Interviewer: The target is a deoxynucleoside kinase from Thermotogota: MGKMIVFAGNVGSGKTTIARALADALGFEIHFESVSDNPFLEDFYHNQRKWAYHLQTFFLIHRFTALKEAMEKGSNIVFDRSIYEDAEIFARNLYETGKMEKREFETYLDMFYSMIKYIPHPDLLVFIDADIDTILARIRKRGRNMELEVPIAYWQQLANLYDSWISRYDYSPVYRIDAKFVDIERYPDHLDKIVSDVKRILKI

The starting binder is a nanobody: QVQLVESGGGLVRTGGSLRLSCAASGSDFIILLVKWYRQAPGLQREWIATIISNGNKKYASSVEGRFTGSRENEETVYLYLNNLEPEDTAVYYCEVLLYGLYLPYWGQGTQVTVSS

This is the structural model for those sequences.
Amino acid sequence: MGKMIVFAGNVGSGKTTIARALADALGFEIHFESVSDNPFLEDFYHNQRKWAYHLQTFFLIHRFTALKEAMEKGSNIVFDRSIYEDAEIFARNLYETGKMEKREFETYLDMFYSMIKYIPHPDLLVFIDADIDTILARIRKRGRNMELEVPIAYWQQLANLYDSWISRYDYSPVYRIDAKFVDIERYPDHLDKIVSDVKRILKI
Amino acid sequence: QVQLVESGGGLVRTGGSLRLSCAASGSDFIILLVKWYRQAPGLQREWIATIISNGNKKYASSVEGRFTGSRENEETVYLYLNNLEPEDTAVYYCEVLLYGLYLPYWGQGTQVTVSS
């Protein structure tokens, strides 16, 4: 029986770098989410309110299929992101910002919760915790005269969604990585600690 | 870390070519859609191209046949500018829609100057 690790973390948190490095160190496969075949992308760009439900439902089905196929393969695997974030963060955010109707979002969530009953839960959720101050500082440092298009309130809303979801998440152990203090590219011993901790949690 | 970088601008003679790139540098960014705009001095910003992650591409009539977009990978999109004319002189911007964030991001722009 294979072990499944699922990563989660806000955009800009450095999640994929750590996910790739952990998978390599453990000898696990890594799965990256594809977005290129969603037929609603242009419609969604032009009218998010009309098309958000369609876009997210297409992603939901494809994320479920990817998880199911990985489990049937039976290998040890790291998911860089997964169906859980698509539903609990991205779709929920679209609803809370007025891009989905209540009945669309409730139907979407019913589909999500029904679908995840048919797959094993992850063995571990690795959460890359990057507070808004850390994200904004990194954006400002790299983008000296760059115009910031994303309001601070929007970043705070995403951070609140992650905090709320992680507090409710009970499908597996959660391993938190504080992005403020972790930089595995500069400090290789940060990765060593992560690998050791993960092995201990997974009893491998 | 979010990093949007337009590059590839410069000075070129009439009839010349340039390749612009729009890259979302970082470990966890996926571009859903890129829109290219340009702004000449004293004029309003003009849409010129849309490149979608599913392969679909659209162009403004002013550049159709001369400009071609392509997606290199999930983090990088190119815009090839061919048969450039002095009227193409402008600052070129990319606007990206990122998976999960679902708000547009703008780059700083890259200057294209076409001499007679």
């Amino acid at each position: 029986m294979g072990k499944m690790i699922v990563f989660a973390g806000n955009v800009g948190s450095g999640k994929t770098t750590i996910a790739r490095a952990l998978a390599d160190a453990l000898g696990f496969e890594i799965h990256f989410e594809s977005v290129s075949d969603n037929p609603f992308l242009e419609d969604f760009y032009h009218n998010q309110r009309k098309w958000a439900y369609h876009l997210q439902t297409f992603f939901l089905i494809h994320r479920f299929t990817a998880l199911k196929e990985a489990m049937e393969k039976g290998s040890n695997i790291v998911f860089d992101r997964s169906i859980y974030e698509d539903a609990e963060i991205f779709a929920r955010n679209l609803y809370e910002t007025g891009k989905m109707e209540k009945r669309e979002f409730e139907t979407y969530l019913d589909m999500f919760y029904s679908m995840i009953k048919y797959i094993p839960h992850p063995d571990l959720l690795v959460f890359i915790d990057a507070d808004i101050d850390t994200i904004l500082a990194r954006i400002r440092k790299r983008g000296r005269n760059m115009e910031l298009e994303v309001p601070i309130a929007y970043w705070q809303q995403l951070a609140n969604l992650y905090d709320s979801w992680i507090s409710r998440y009970d499908y597996s152990p959660v391993y938190r990585i504080d992005a403020k203090f972790v930089d595995i590219e500069r400090y290789p011993d940060h990765l060593d600690k992560i690998v050791s901790d993960v092995k201990r949690i997974l009893k491998i | 870390q979010v990093q949007l970088v337009e590059s590839g601008g410069g000075l070129v003679r009439t009839g010349g070519s340039l390749r612009l790139s729009c890259a979302a540098s970082g470990s966890d960014f996926i571009i859903l859609l890129v829109k290219w705009y340009r702004q000449a001095p004293g004029l309003q910003r003009e849409w010129i191209a849309t490149i979608i992650s599913n392969g679909n591409k659209k162009y403004a009539s002013s550049v159709e046949g001369r400009f071609t977009g392509s997606r290199e990978n999930e983090e990088t999109v190119y815009l090839y500018l061919n048969n450039l004319e002095p009227e193409d002189t402008a600052v070129y911007y990319c606007e990206v829609l990122l998976y999960g964030l679902y708000l547009p991001y703008w780059g700083q722009g890259t200057q294209v100057t076409v001499s007679s």

Where do they meet?

Designer: Numbering sequentially along each chain, CDR1 lies by the target's V11–T17 stretch, CDR2 by its S36 and E42, and CDR3 among its F44, Y45, F59, F90 and Y154. The structures are modelled, so every binding effect is a prediction too.

Interviewer: What is your verdict on D28L/L32K/K58H/E95V: help, hindrance or neither?

Designer: A large predicted hindrance, with no reliable binding pose. Originally, D28 hydrogen-bonds to the target's G12 backbone, L32 touches its V35 and L41, K58 pairs with its E42, and E95 bonds to its Y45. Stripping polar partners while putting charge against hydrophobic residues probably hurts, but no substitution is isolated.

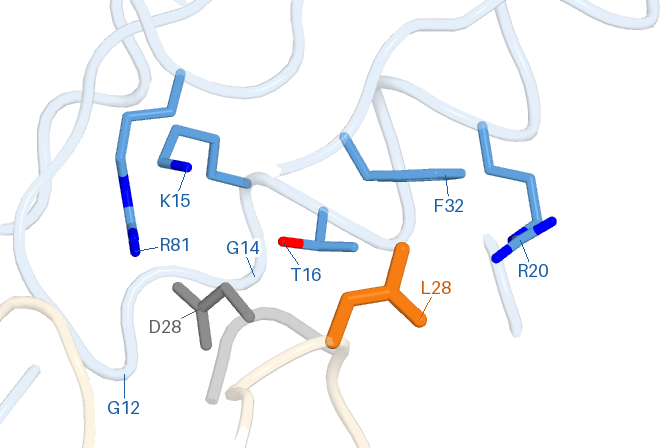
D28L near target G12, K15 and T16, with the old side chain gray, the new one orange and target residues blue. In every panel, a dashed line is a polar contact in that particular model; some don't hold up in repeat predictions, and the text doesn't count them.

Interviewer: Would you expect I52V/Y99N/L103E to loosen the hold?

Designer: Yes, it loosens in the prediction. Binder Y99 sets its ring against the target's V35, F59 and F90 and hydrogen-bonds to its R63 and D86. Asparagine trades all that for a bond to target E33, the likeliest cost. V52 keeps its neighbours, while E103 exchanges target Y154 for a salt bridge with target K99.

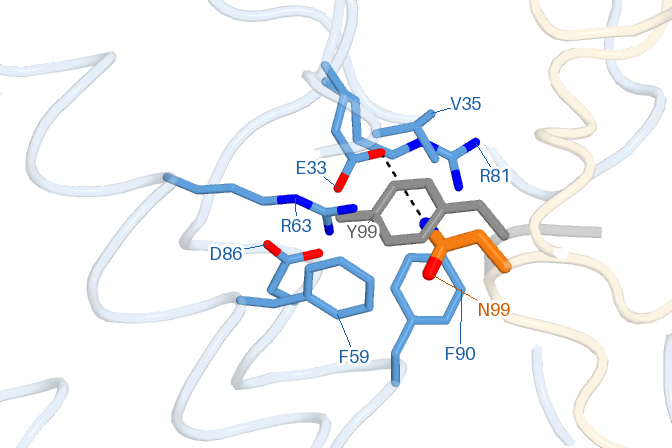
Y99N with target E33, F59, R63, D86 and F90.

Interviewer: Assume D28T/L32F/E95L/Y102L is introduced. Is binding predicted to drop?

Designer: Yes, steeply, and no dependable pose emerges. The carboxylates at binder positions 28 and 95 go again, position 32 gets bulkier, and leucine cannot reproduce Y102's hydrogen bond to target Q56. Any of these could contribute.

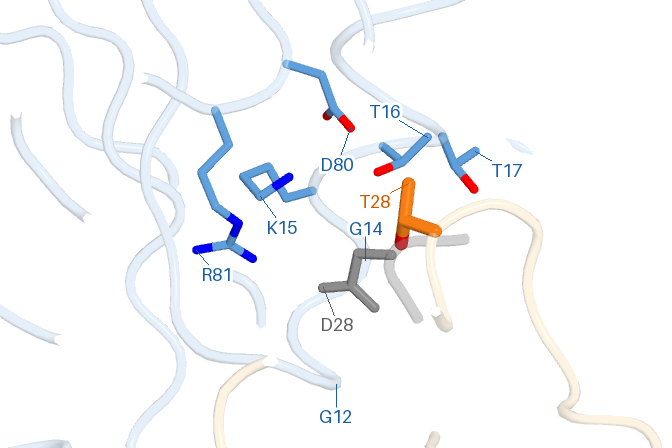
D28T laid onto the earlier design's pose, near target G12, K15 and T16.

Interviewer: Would you expect I52N/S53L/L97Q/Y105E to help engagement?

Designer: No, it should hinder it greatly, and the pose is uncertain. I52 lies against the target's L41 and E42, L97 against its F44 and Y45, and Y105 against its V150. Making them all polar plausibly sacrifices hydrophobic contact, while leucine adds bulk where S53 only grazes the target.

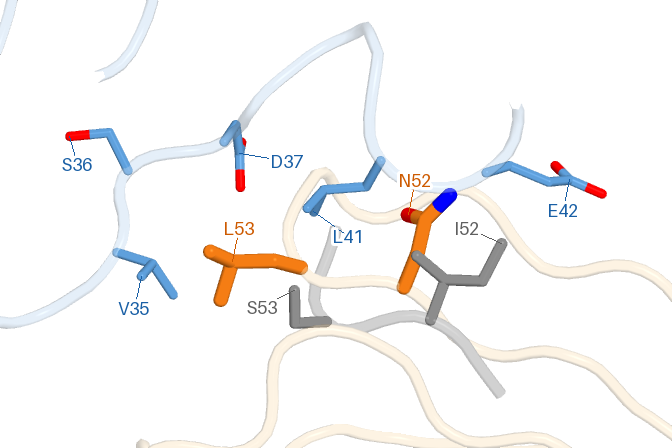
S53L and I52N beside target V35, S36, L41 and E42.

Interviewer: Is I30Y/Y102W a stronger or weaker binder than the running best?

Designer: A stronger one, as modelled, and it becomes the running best. Y30 adds target F32 to its V35 contact. W102 retains the target's F44, L55 and L94, adds F90, and hydrogen-bonds to that residue's backbone instead of Q56. Larger rings seem to fill the site better, though the pose also shifts and neither substitution earns sole credit.

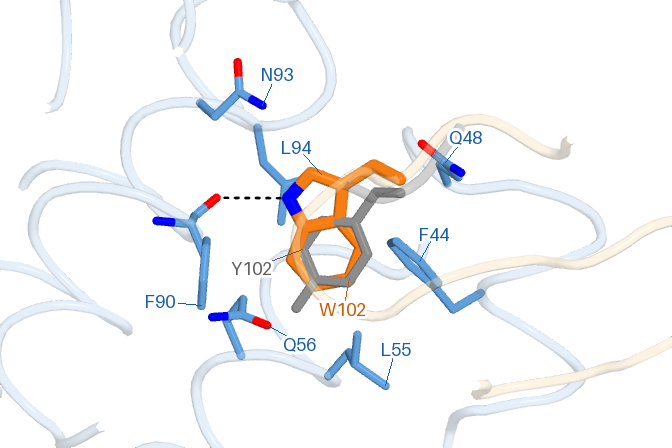
Y102W among target F44, L55, Q56, F90 and L94.

Interviewer: Characterise the outcome of G26L/L33F/G100M.

Designer: Severely impaired predicted binding. L26 finds no stable partner, F33 adds target E42 to Y45, and M100 reaches the target's V11, R81 and F90. But the pose moves, and binder S27 and F29 lose contacts. Perhaps the glycines provide room or backbone flexibility that the loops need.

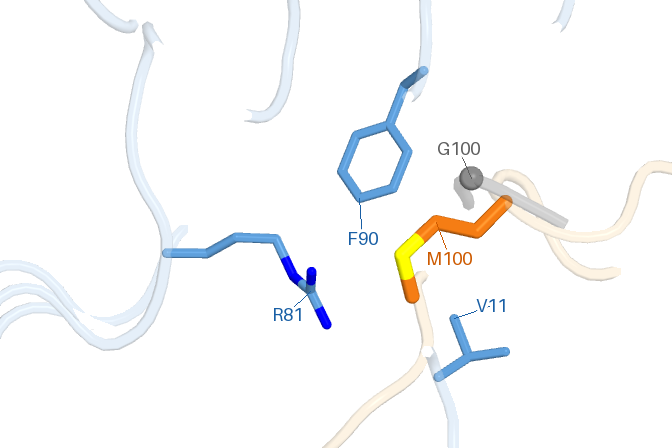
G100M with target V11, R81 and F90.

Interviewer: Does D28G/L97F/Y99V/L103I help, hinder or neither?

Designer: It hinders predicted binding. In the running best, D28 hydrogen-bonds to the target backbone from S13 to T16, much as a phosphate might. Glycine keeps only a backbone bond to target R81. V99 loses tyrosine's hydrogen bonds and its reach to target F59. F97 and I103 keep their partners, so I suspect positions 28 and 99.

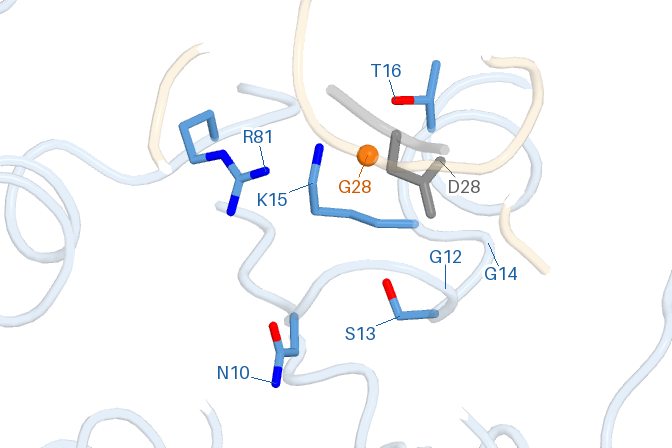
D28G beside target S13, G14, K15, T16 and R81.

Interviewer: Would L32M/P104I loosen the hold?

Designer: Yes, it is expected to. M32 extends beyond the target's V35 and L41 to F59, and I104 settles against target Y45, which proline only brushes. However, the pose shifts, and binder Q3, D28 and F29 lose contacts, which may outweigh the local gains.

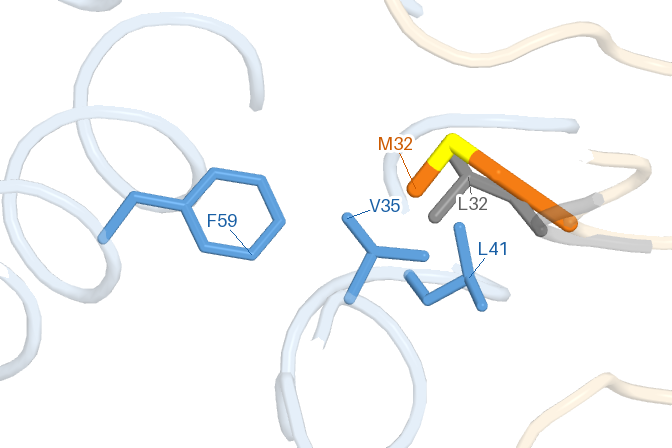
L32M with target V35, L41 and F59.

Interviewer: Suppose L32M/S53N/G55K/P104I goes in. Is binding predicted to drop?

Designer: No, it is predicted to rise, and all these substitutions carry forward. Since L32M/P104I alone is worse, S53N/G55K makes the difference. N53 hydrogen-bonds to the target's S36 backbone, where serine used V35, while K55 has no lasting contact. In the shifted pose, M32 also reaches target L55, and I104 again meets Y45. The altered CDR2 may seat the binder more favourably.

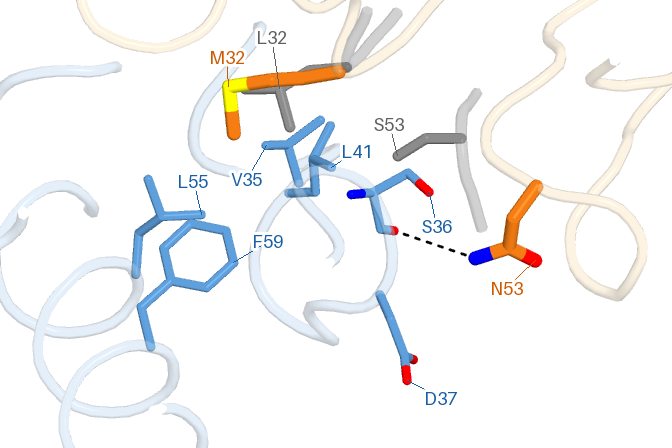
L32M and S53N with target V35, S36, L41, L55 and F59.

Interviewer: Should Y30E/K58N/L101F/W102I help engagement?

Designer: No, it should hinder it. E30 gains a salt bridge with target R81 but loses bonds to T16 and D80, and N58 gives up the salt bridge to target E42. I102 loses tryptophan's contacts with the target's F44, L55 and F90. F101 touches more of the target, apparently without compensating.

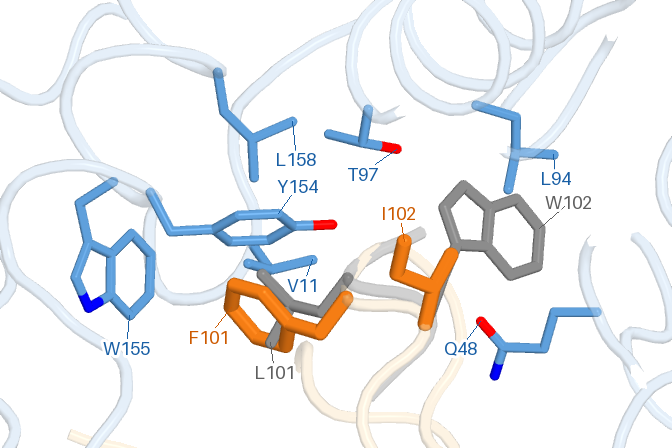
W102I and L101F near target Q48, L94, Y154 and W155.

Interviewer: Is F29I/I52T stronger or weaker than the running best?

Designer: Neither; it is predicted to bind about equally, so the running best stays. I29 keeps target V11 but loses I139 and W155, and T52 touches target L41 instead of S36 and E42. The lost contacts may be dispensable, or offset by small gains elsewhere.

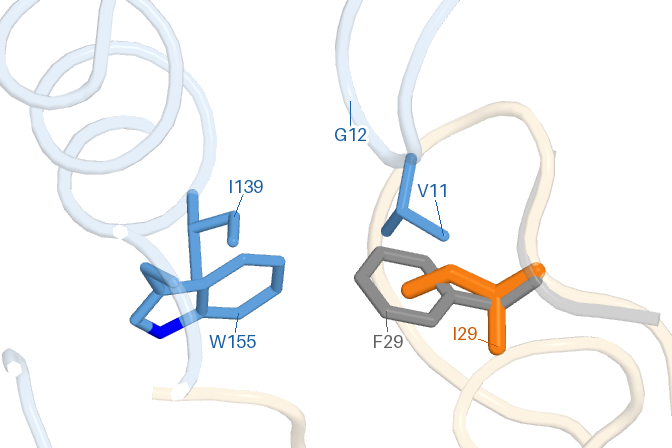
F29I with target V11, I139 and W155.

Interviewer: How would you characterise N53I/Y105H?

Designer: Impaired binding, by prediction. I53 still touches target S36, but its hydrocarbon side chain cannot replace asparagine's hydrogen bond. H105 meets target L148 instead of V150, and M32 loses target L55. The missing bond is a plausible cause, though not isolated.

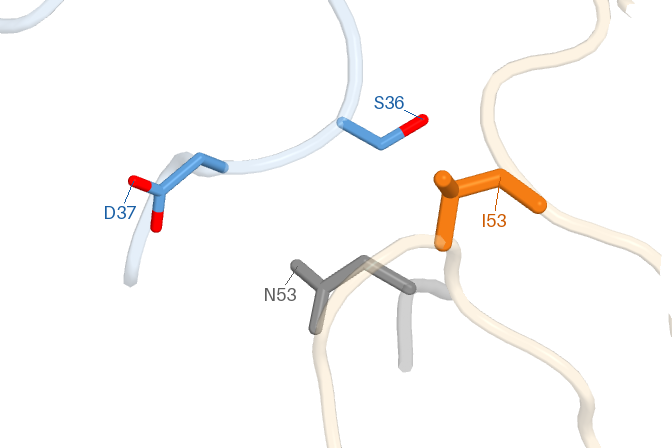
N53I beside target S36 and D37.

Interviewer: What is your verdict on I52S/N56R/K57P?

Designer: No real predicted change, so it is not kept. S52 replaces isoleucine's contacts with the target's S36 and E42 with a backbone hydrogen bond to S36, and binder K55 pairs with target D37. Binder positions 56 and 57 stay clear of the target, which may explain their tolerance.

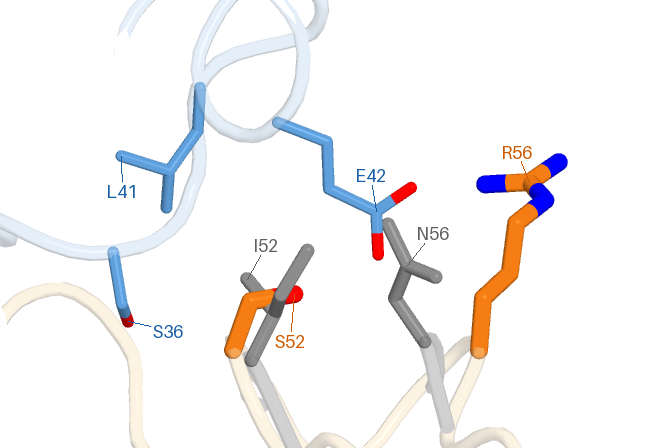
I52S and N56R near target S36, L41 and E42.

Interviewer: Would you expect V34A/I52S/K57P to loosen the hold?

Designer: No, the modelled hold is about the same, and the running best stands. S52 again bonds to target S36, while A34, like valine, makes no regular target contact, and neither does P57. Gains and losses elsewhere seem to balance.

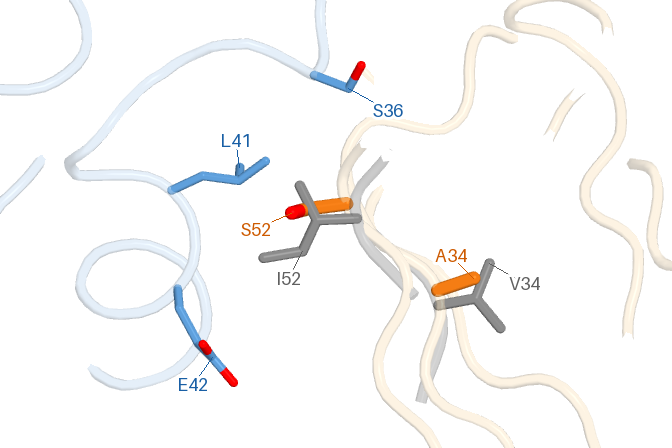
I52S and V34A near target S36, L41 and E42.

Interviewer: With V34A/I52S/Y105L, is binding predicted to drop?

Designer: No, it is predicted to rise, giving a new running best. This differs from the previous round in having Y105L and retaining K57. L105 itself loses tyrosine's contact with target V150, but binder Q1 takes that up and V2 reaches target W155. The smaller side chain may let the N-terminus settle closer, though the contacts give no direct explanation.

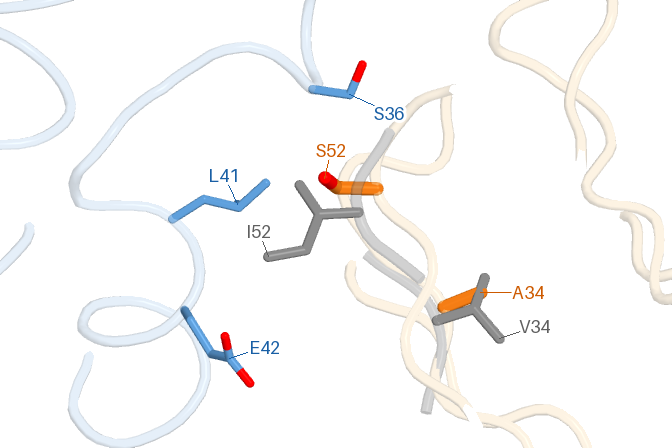
I52S and V34A with target S36, L41 and E42.

Interviewer: Would N53Y/Y99F/L101F help the binder engage?

Designer: No, it should hinder it badly. Y53 loses the hydrogen bond to target S36. F99 keeps a ring against the target's F59 and F90 but lacks the hydroxyl for R63 and D86. F101 shifts toward the target's N10 and R81, and the binder's N-terminal contacts recede. Unsatisfied polar groups and crowding could both contribute.

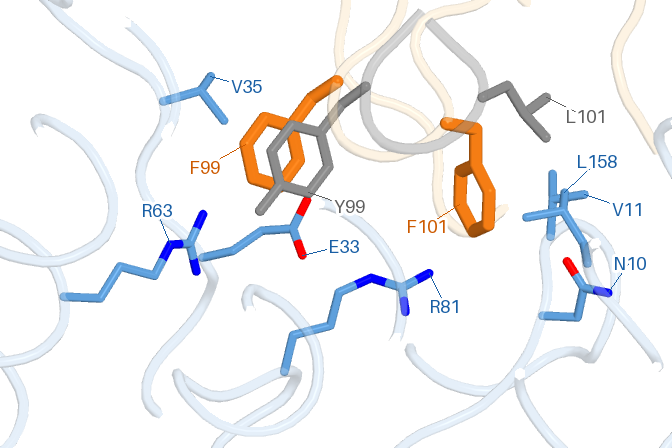
L101F and Y99F with target N10, V11, R63 and R81.

Interviewer: Is S52F/K58R stronger or weaker than the running best?

Designer: Neither, in the predictions, and it is not adopted. F52 keeps the backbone bond to target S36 and adds contact with L41 and E42. R58 preserves the salt bridge to E42, but binder L33 and K35 lose their contacts with that residue, so this looks like an even exchange.

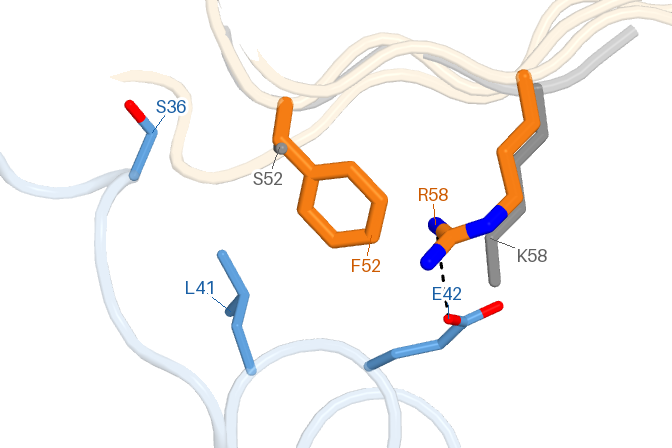
S52F and K58R with target S36, L41 and E42.

Interviewer: Which design is best overall?

Designer: The one carrying I30Y/L32M/V34A/I52S/S53N/G55K/Y102W/P104I/Y105L. It has a confidently modelled interface and far better predicted binding than the start.

Its sequence is: QVQLVESGGGLVRTGGSLRLSCAASGSDFYIMLAKWYRQAPGLQREWIATISNNKNKKYASSVEGRFTGSRENEETVYLYLNNLEPEDTAVYYCEVLLYGLWLILWGQGTQVTVSS

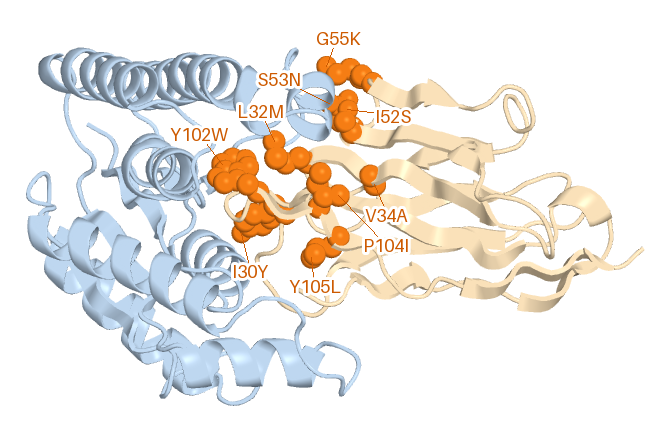
The whole final complex, target pale blue and binder pale orange, with side chains that differ from the start as orange spheres.

Interviewer: What does this target want from a binder?

Designer: Most substitutions come in groups, so the rules are inferences. In CDR1, the predictions favor aspartate at 28 for the target's S13–T16 backbone, tyrosine at 30 near its T16 and R81, and a flexible hydrophobic side chain at 32. Methionine there belongs with the CDR2 changes, which include asparagine at 53 bonding to target S36. A positive charge at 58 suits target E42, while position 52 tolerates varied sizes.

In CDR3, they favor tyrosine at 99, its ring against the target's F59 and F90 and its hydroxyl toward R63 and D86, and tryptophan at 102 among the target's F44, L55, F90 and L94. Binder E95, L97 and I104 surround target Y45, and L101 lies against target Y154.

They argue against removing the polar groups at 28, 53 and 99, shrinking 102, or adding bulk at 26, 100 and 101. Extra contacts at one position can accompany weaker predicted binding when other parts of the interface give way.